The target is a DNA-binding transcriptional regulator from Streptomyces with an XRE-family helix-turn-helix domain.

Target sequence: MDGASIRELRHSRGMTQEEFAAAVGTSRFMVNRWEAGVHRPNLESLKKIAQATGKPLGEIVEEVKK

Starting antibody Fv, with heavy (HC) and light (LC) chains each numbered sequentially: VH: EVQLVQSGAEVKKPGESLNISCKASGYTFTSDLIAWVRQLPGKGLEWMGIIYPRFSRARYSPSFQGQVTISADKSISTAYLQWRSLKASDSAVYYCARARLLNFALDLWGRGTLVTVSS VL: QSVLTQPPSVSGAPGQRVTISCAGSSSNIGPGNFVYWYQQLPGTAPKLLIYGNSNRHSGVPDRFSGSKSGTSASLAITGLQAEDEADYYCQSIDISVPLGGVFGTGTKVTVL

All structures and effects on binding described here were computed, not measured.

The first variant combined HC Tyr52 to Asn with LC Phe34 to Tyr, Ile93 to Val and Val97 to Leu, and was a poorer predicted binder. The pose shifted, and the shorter HC Asn52 and LC Val93 lost contact with target Glu19 and Arg13, respectively. LC Tyr34 gained a hydrogen bond to target Glu59, but HC Phe55 left its patch on Glu18, Glu19 and Ala22. The starting design remained the incumbent.

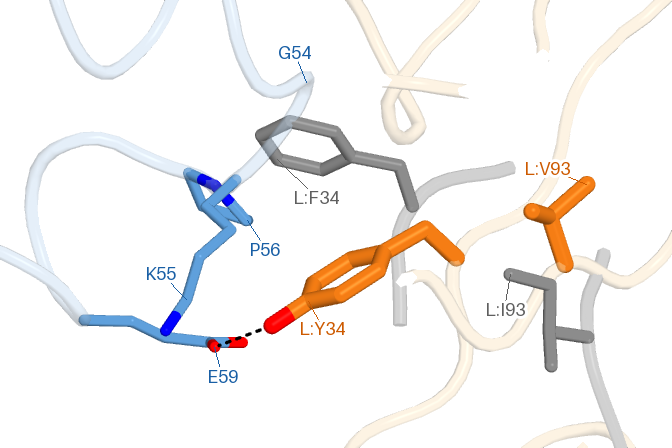
LC Phe34 to Tyr and Ile93 to Val near target Gly54, Lys55, Pro56 and Glu59, with old side chains gray, new ones orange and target residues blue. These views use one predicted model apiece and draw its polar contacts as dashes; the description keeps to bonds found in a majority of the models.

HC Leu101 to Thr and Phe104 to Val, both in CDR-H3, reduced predicted binding. The original residues had rested against target Ala23 and Arg13, and smaller side chains may have covered them less well. The variant could not be placed reliably, leaving that explanation tentative.

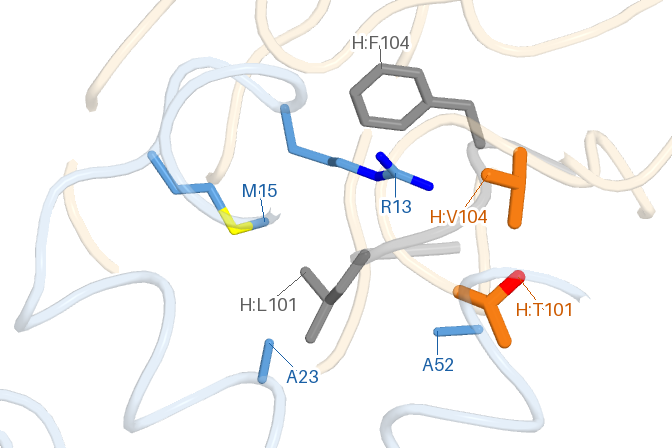
HC Leu101 to Thr and Phe104 to Val, overlaid on the earlier pose beside target Arg13, Met15, Ala23 and Ala52.

With LC Asn33 to Asp and Phe34 to Tyr in CDR-L1, predicted binding improved. Aspartate's negative charge turned a hydrogen bond with target Arg13 into a salt bridge. The tyrosine traded contact with target Gln51 for Lys55 and Pro56, stayed against Gly54 and hydrogen-bonded to Glu59. Either mutation could have helped, and both entered the new incumbent.

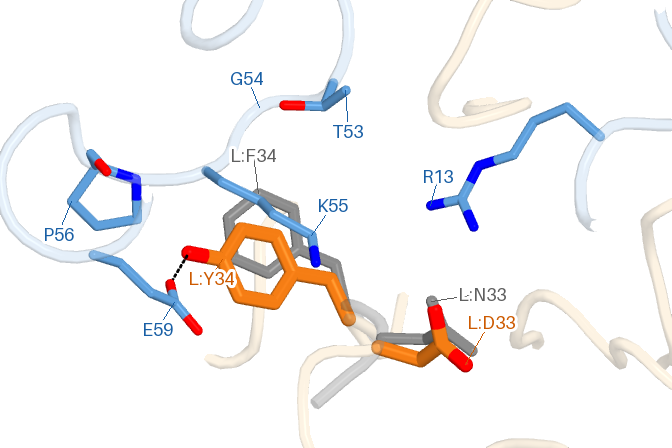
LC Asn33 to Asp and Phe34 to Tyr with target Arg13, Glu59 and the stretch from Thr53 to Pro56.

Pairing HC Leu33 to Tyr with HC Leu101 to Pro gave a much poorer predicted binder. HC Leu33 had made no stable target contact, while HC Leu101 had lain against target Met15 and Ala23. With no dependable pose for the variant, the contacts could not explain the drop.

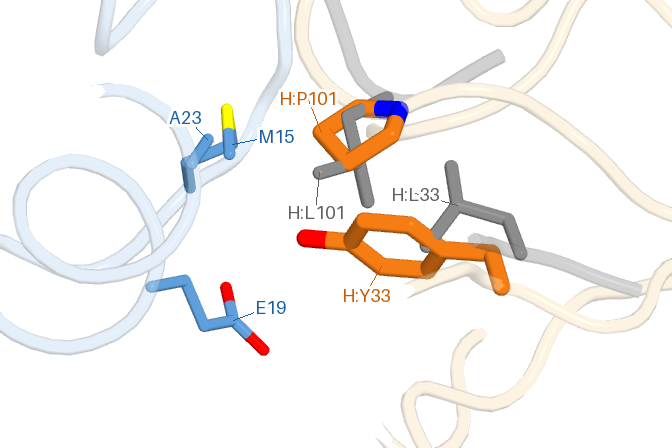
HC Leu33 to Tyr and Leu101 to Pro near target Met15, Glu19 and Ala23.

Next came HC Phe55 to Tyr and Arg59 to Tyr, with LC Gly32 to Thr and Gly100 to Ser. Predicted binding was sharply reduced, and the pose became uncertain. HC Phe55 had covered target Glu18, Glu19 and Ala22, and HC Arg59 had hydrogen-bonded to the backbone of Arg13 and Gly14. Tyrosine probably could not reproduce arginine's bonds, though losing two flexible glycines may also have mattered.

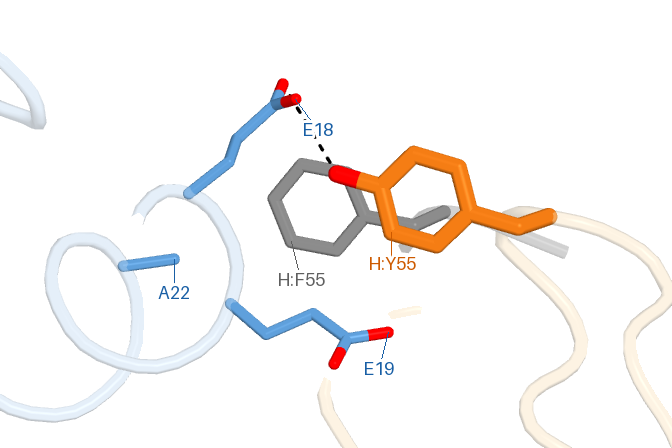
HC Phe55 to Tyr beside target Glu18, Glu19 and Ala22.

A variant carrying HC Tyr52 to Asn, Leu101 to Pro and Ala105 to Ile, plus LC Pro31 to Ala, was a better predicted binder and became the incumbent. HC Asn52 hydrogen-bonded to target Glu19, which the tyrosine had only leaned against. HC Pro101 kept target Ala23 but gave up Met15, and the other two sites made no lasting contact. LC Tyr34 moved its hydrogen bond from target Glu59 to the Gly54 backbone. Both Asn52 and Pro101 had appeared in unsuccessful variants, so their effects seemed to depend on context.

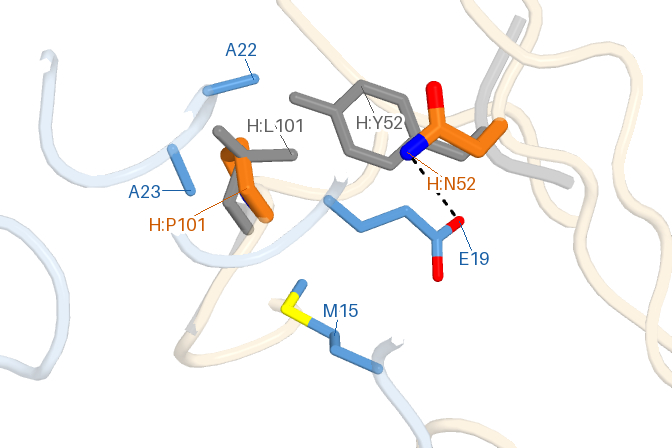
HC Tyr52 to Asn and Leu101 to Pro with target Met15, Glu19, Ala22 and Ala23.

HC Phe55 to Gly, Leu102 to Gly and Asn103 to Tyr, together with LC Ile93 to Gln, greatly reduced predicted binding. HC Leu102 had filled a largely hydrophobic pocket lined by target Met15, Phe20, Ala23 and Ala52, and HC Asn103 had bonded to the Ala52 backbone. The glycines stripped away two nonpolar side chains, a plausible reason why no reliable pose emerged.

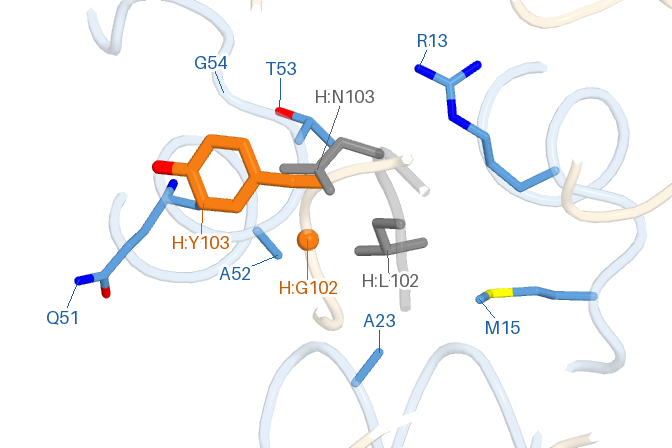
HC Leu102 to Gly and Asn103 to Tyr, overlaid on the earlier pose near target Arg13, Met15, Ala23 and Ala52.

Changing HC Asn52 to Gly and LC Ile95 to Phe also produced a far poorer predicted binder. LC Phe95 met target Ser12 as isoleucine had, but glycine lost the hydrogen bond to target Glu19. HC Arg57 also stopped resting against target Thr16 and Glu19, suggesting that the side chain at HC position 52 helped organize this site.

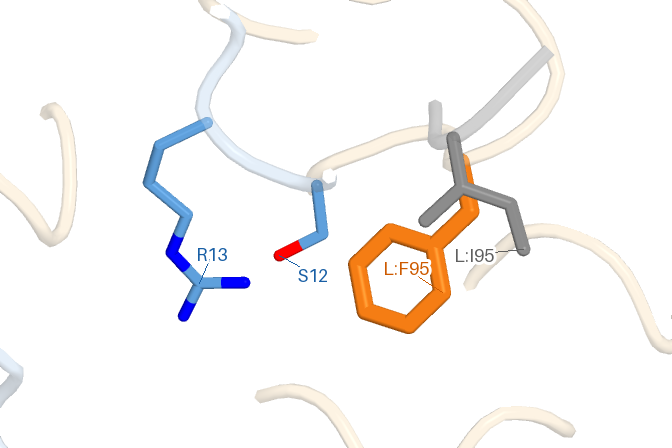
LC Ile95 to Phe beside target Ser12 and Arg13.

The combination of HC Asp32 to Asn, Leu33 to Tyr and Asn103 to Gln with LC Val97 to Pro improved predicted binding, and all four were carried forward. The longer HC Gln103 kept the hydrogen bond to the target Ala52 backbone and also reached Thr53. HC Tyr33 only grazed target Met15 and Glu19, while HC Asn32 and LC Pro97 made no stable contact. The gain came despite HC Phe55 and Pro101 loosening from target Ala22 and Ala23.

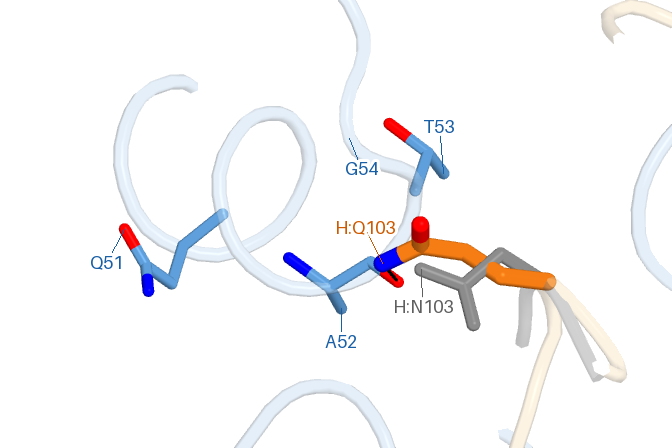
HC Asn103 to Gln with target Gln51, Ala52, Thr53 and Gly54.

When HC Arg57 to Gln and Pro101 to Val were combined with LC Tyr34 to Lys and Ile93 to Leu, predicted binding was heavily reduced. HC Arg57 had formed a salt bridge with target Glu19, impossible for neutral glutamine, and lysine put a positive charge near target Lys55. Either might have hurt, but the pose was too uncertain to tell.

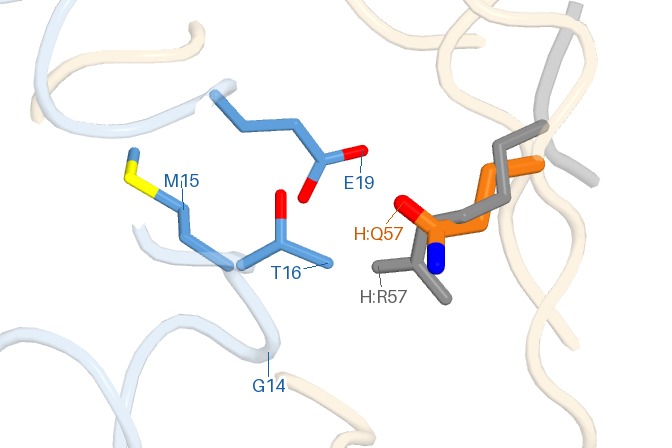
HC Arg57 to Gln near target Gly14, Met15, Thr16 and Glu19.

HC Ile105 to Ala with LC Tyr34 to Trp made a poorer predicted binder. Tryptophan hydrogen-bonded to the backbone of target Thr53 instead of Gly54 and added contact with Lys55, while HC position 105 had no steady contact in either form. These contacts offered no clear reason for the loss.

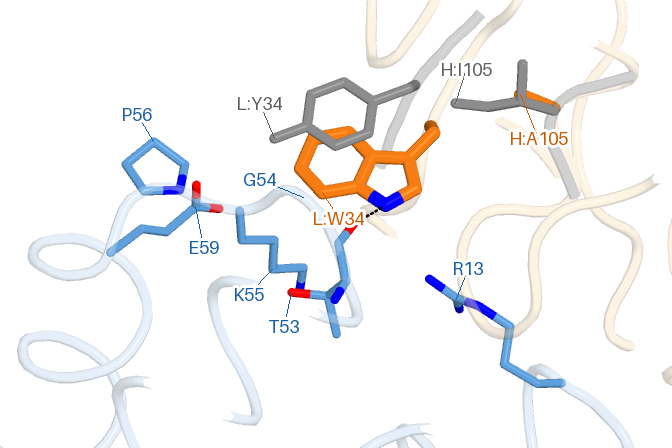
LC Tyr34 to Trp and HC Ile105 to Ala with target Arg13, Thr53 to Pro56, and Glu59.

Predicted binding after HC Arg59 to Ser and LC Tyr34 to Phe, Ile95 to Val and Pro98 to Arg was strongly reduced. The short serine lost both bonds to the target's Arg13 and Gly14 backbone, and phenylalanine lacked the hydroxyl that had bonded to Gly54. LC Val95 still met target Ser12, but LC Arg98 gave up proline's fit against Ser12 and Gly14. The losses probably added up.

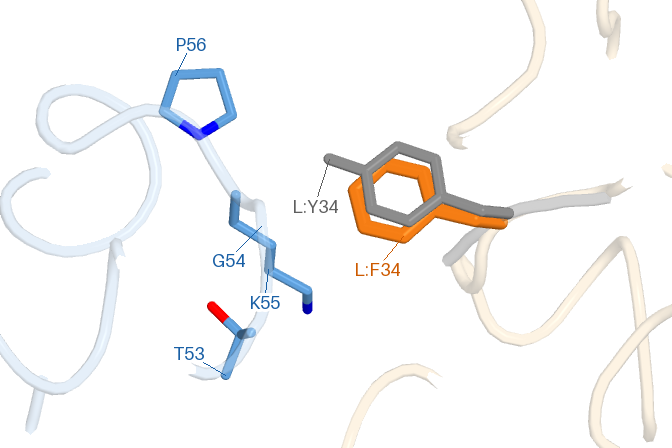
LC Tyr34 to Phe beside target Thr53, Gly54, Lys55 and Pro56.

The HC mutations Arg54 to Trp, Phe55 to Ser, Arg59 to Tyr and Leu102 to Phe yielded a much poorer predicted binder with no trustworthy pose. The original residues had held the target at Ala22, at Glu18 and Glu19, along the Arg13 and Gly14 backbone, and in the pocket, respectively. Phenylalanine may have been too bulky for that pocket, but it was never tested alone.

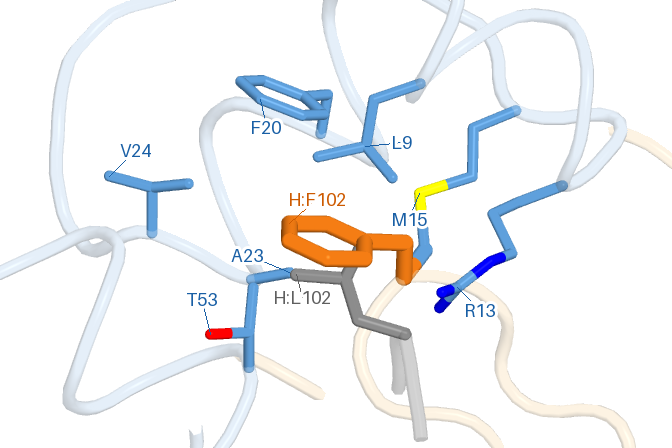
HC Leu102 to Phe among target Leu9, Arg13, Met15, Phe20, Ala23, Val24 and Thr53.

With HC Gln103 to Asn and LC Pro98 to Gly, predicted binding was reduced. The shorter amide now merely brushed target Gln51 and Ala52, losing its hydrogen bond and the Thr53 contact. Glycine lost touch with target Ser12 and Gly14, so both mutations may have contributed.

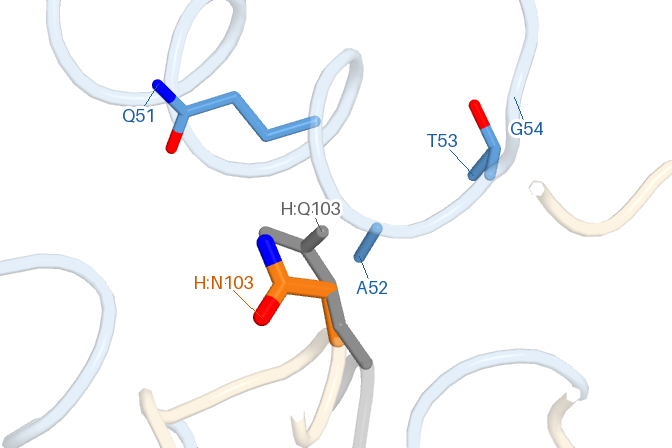
HC Gln103 to Asn near target Gln51, Ala52, Thr53 and Gly54.

HC Asn52 to Tyr, Leu102 to Ile and Phe104 to Pro, alongside LC Pro98 to Val, gave a far poorer predicted binder. HC Ile102 still occupied the pocket, reaching target Leu9 and Thr53 but leaving Ala52. HC Tyr52 lost the hydrogen bond to target Glu19, HC Pro104 no longer covered Arg13, and LC Val98 only skimmed the target. Filling the pocket was apparently not enough.

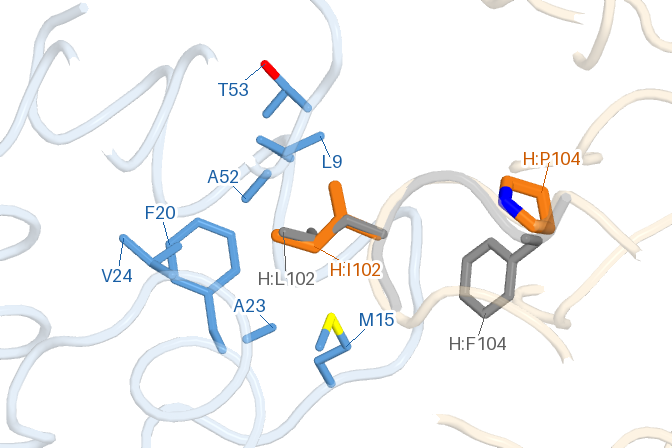
HC Leu102 to Ile and Phe104 to Pro with target Leu9, Met15, Phe20, Ala23, Val24, Ala52 and Thr53.

The best design was the ninth variant, a far better predicted binder than the start, with a moderately confident modelled interface: VH: EVQLVQSGAEVKKPGESLNISCKASGYTFTSNYIAWVRQLPGKGLEWMGIINPRFSRARYSPSFQGQVTISADKSISTAYLQWRSLKASDSAVYYCARARPLQFILDLWGRGTLVTVSS VL: QSVLTQPPSVSGAPGQRVTISCAGSSSNIGAGDYVYWYQQLPGTAPKLLIYGNSNRHSGVPDRFSGSKSGTSASLAITGLQAEDEADYYCQSIDISPPLGGVFGTGTKVTVL

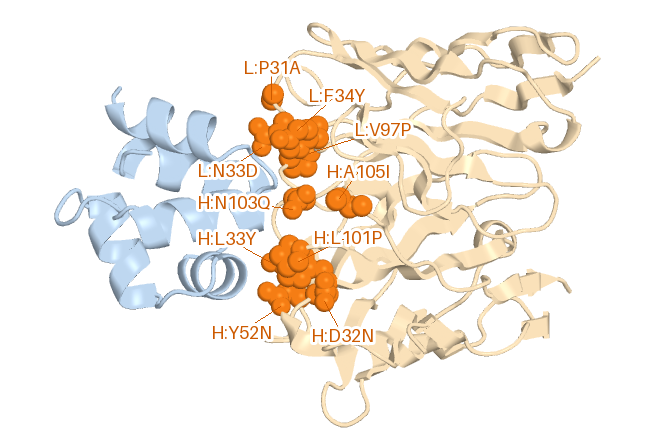
The final complex, with the target pale blue, the binder pale orange and side chains that differ from the start as orange spheres.

The predictions favor leucine at HC 102, in the pocket formed by target Met15, Phe20, Ala23 and Ala52. Target Arg13 suits an acid at LC 33 and nonpolar cover from HC Phe104 and LC Ile93, while Glu19 suits HC Arg57's positive charge, HC Asn52's amide and HC Phe55's ring. The target's exposed backbone favors hydrogen-bond donors with enough reach: HC Arg59 for Arg13 and Gly14, HC Gln103 for Ala52, and LC Tyr34 for Gly54. LC Pro98 fits against target Ser12 and Gly14.

Although mutations were only tested in groups, the predictions argue against trimming these side chains to glycine or serine, replacing HC Arg57 or Arg59 with neutral residues, or assuming that a larger aromatic will grip better.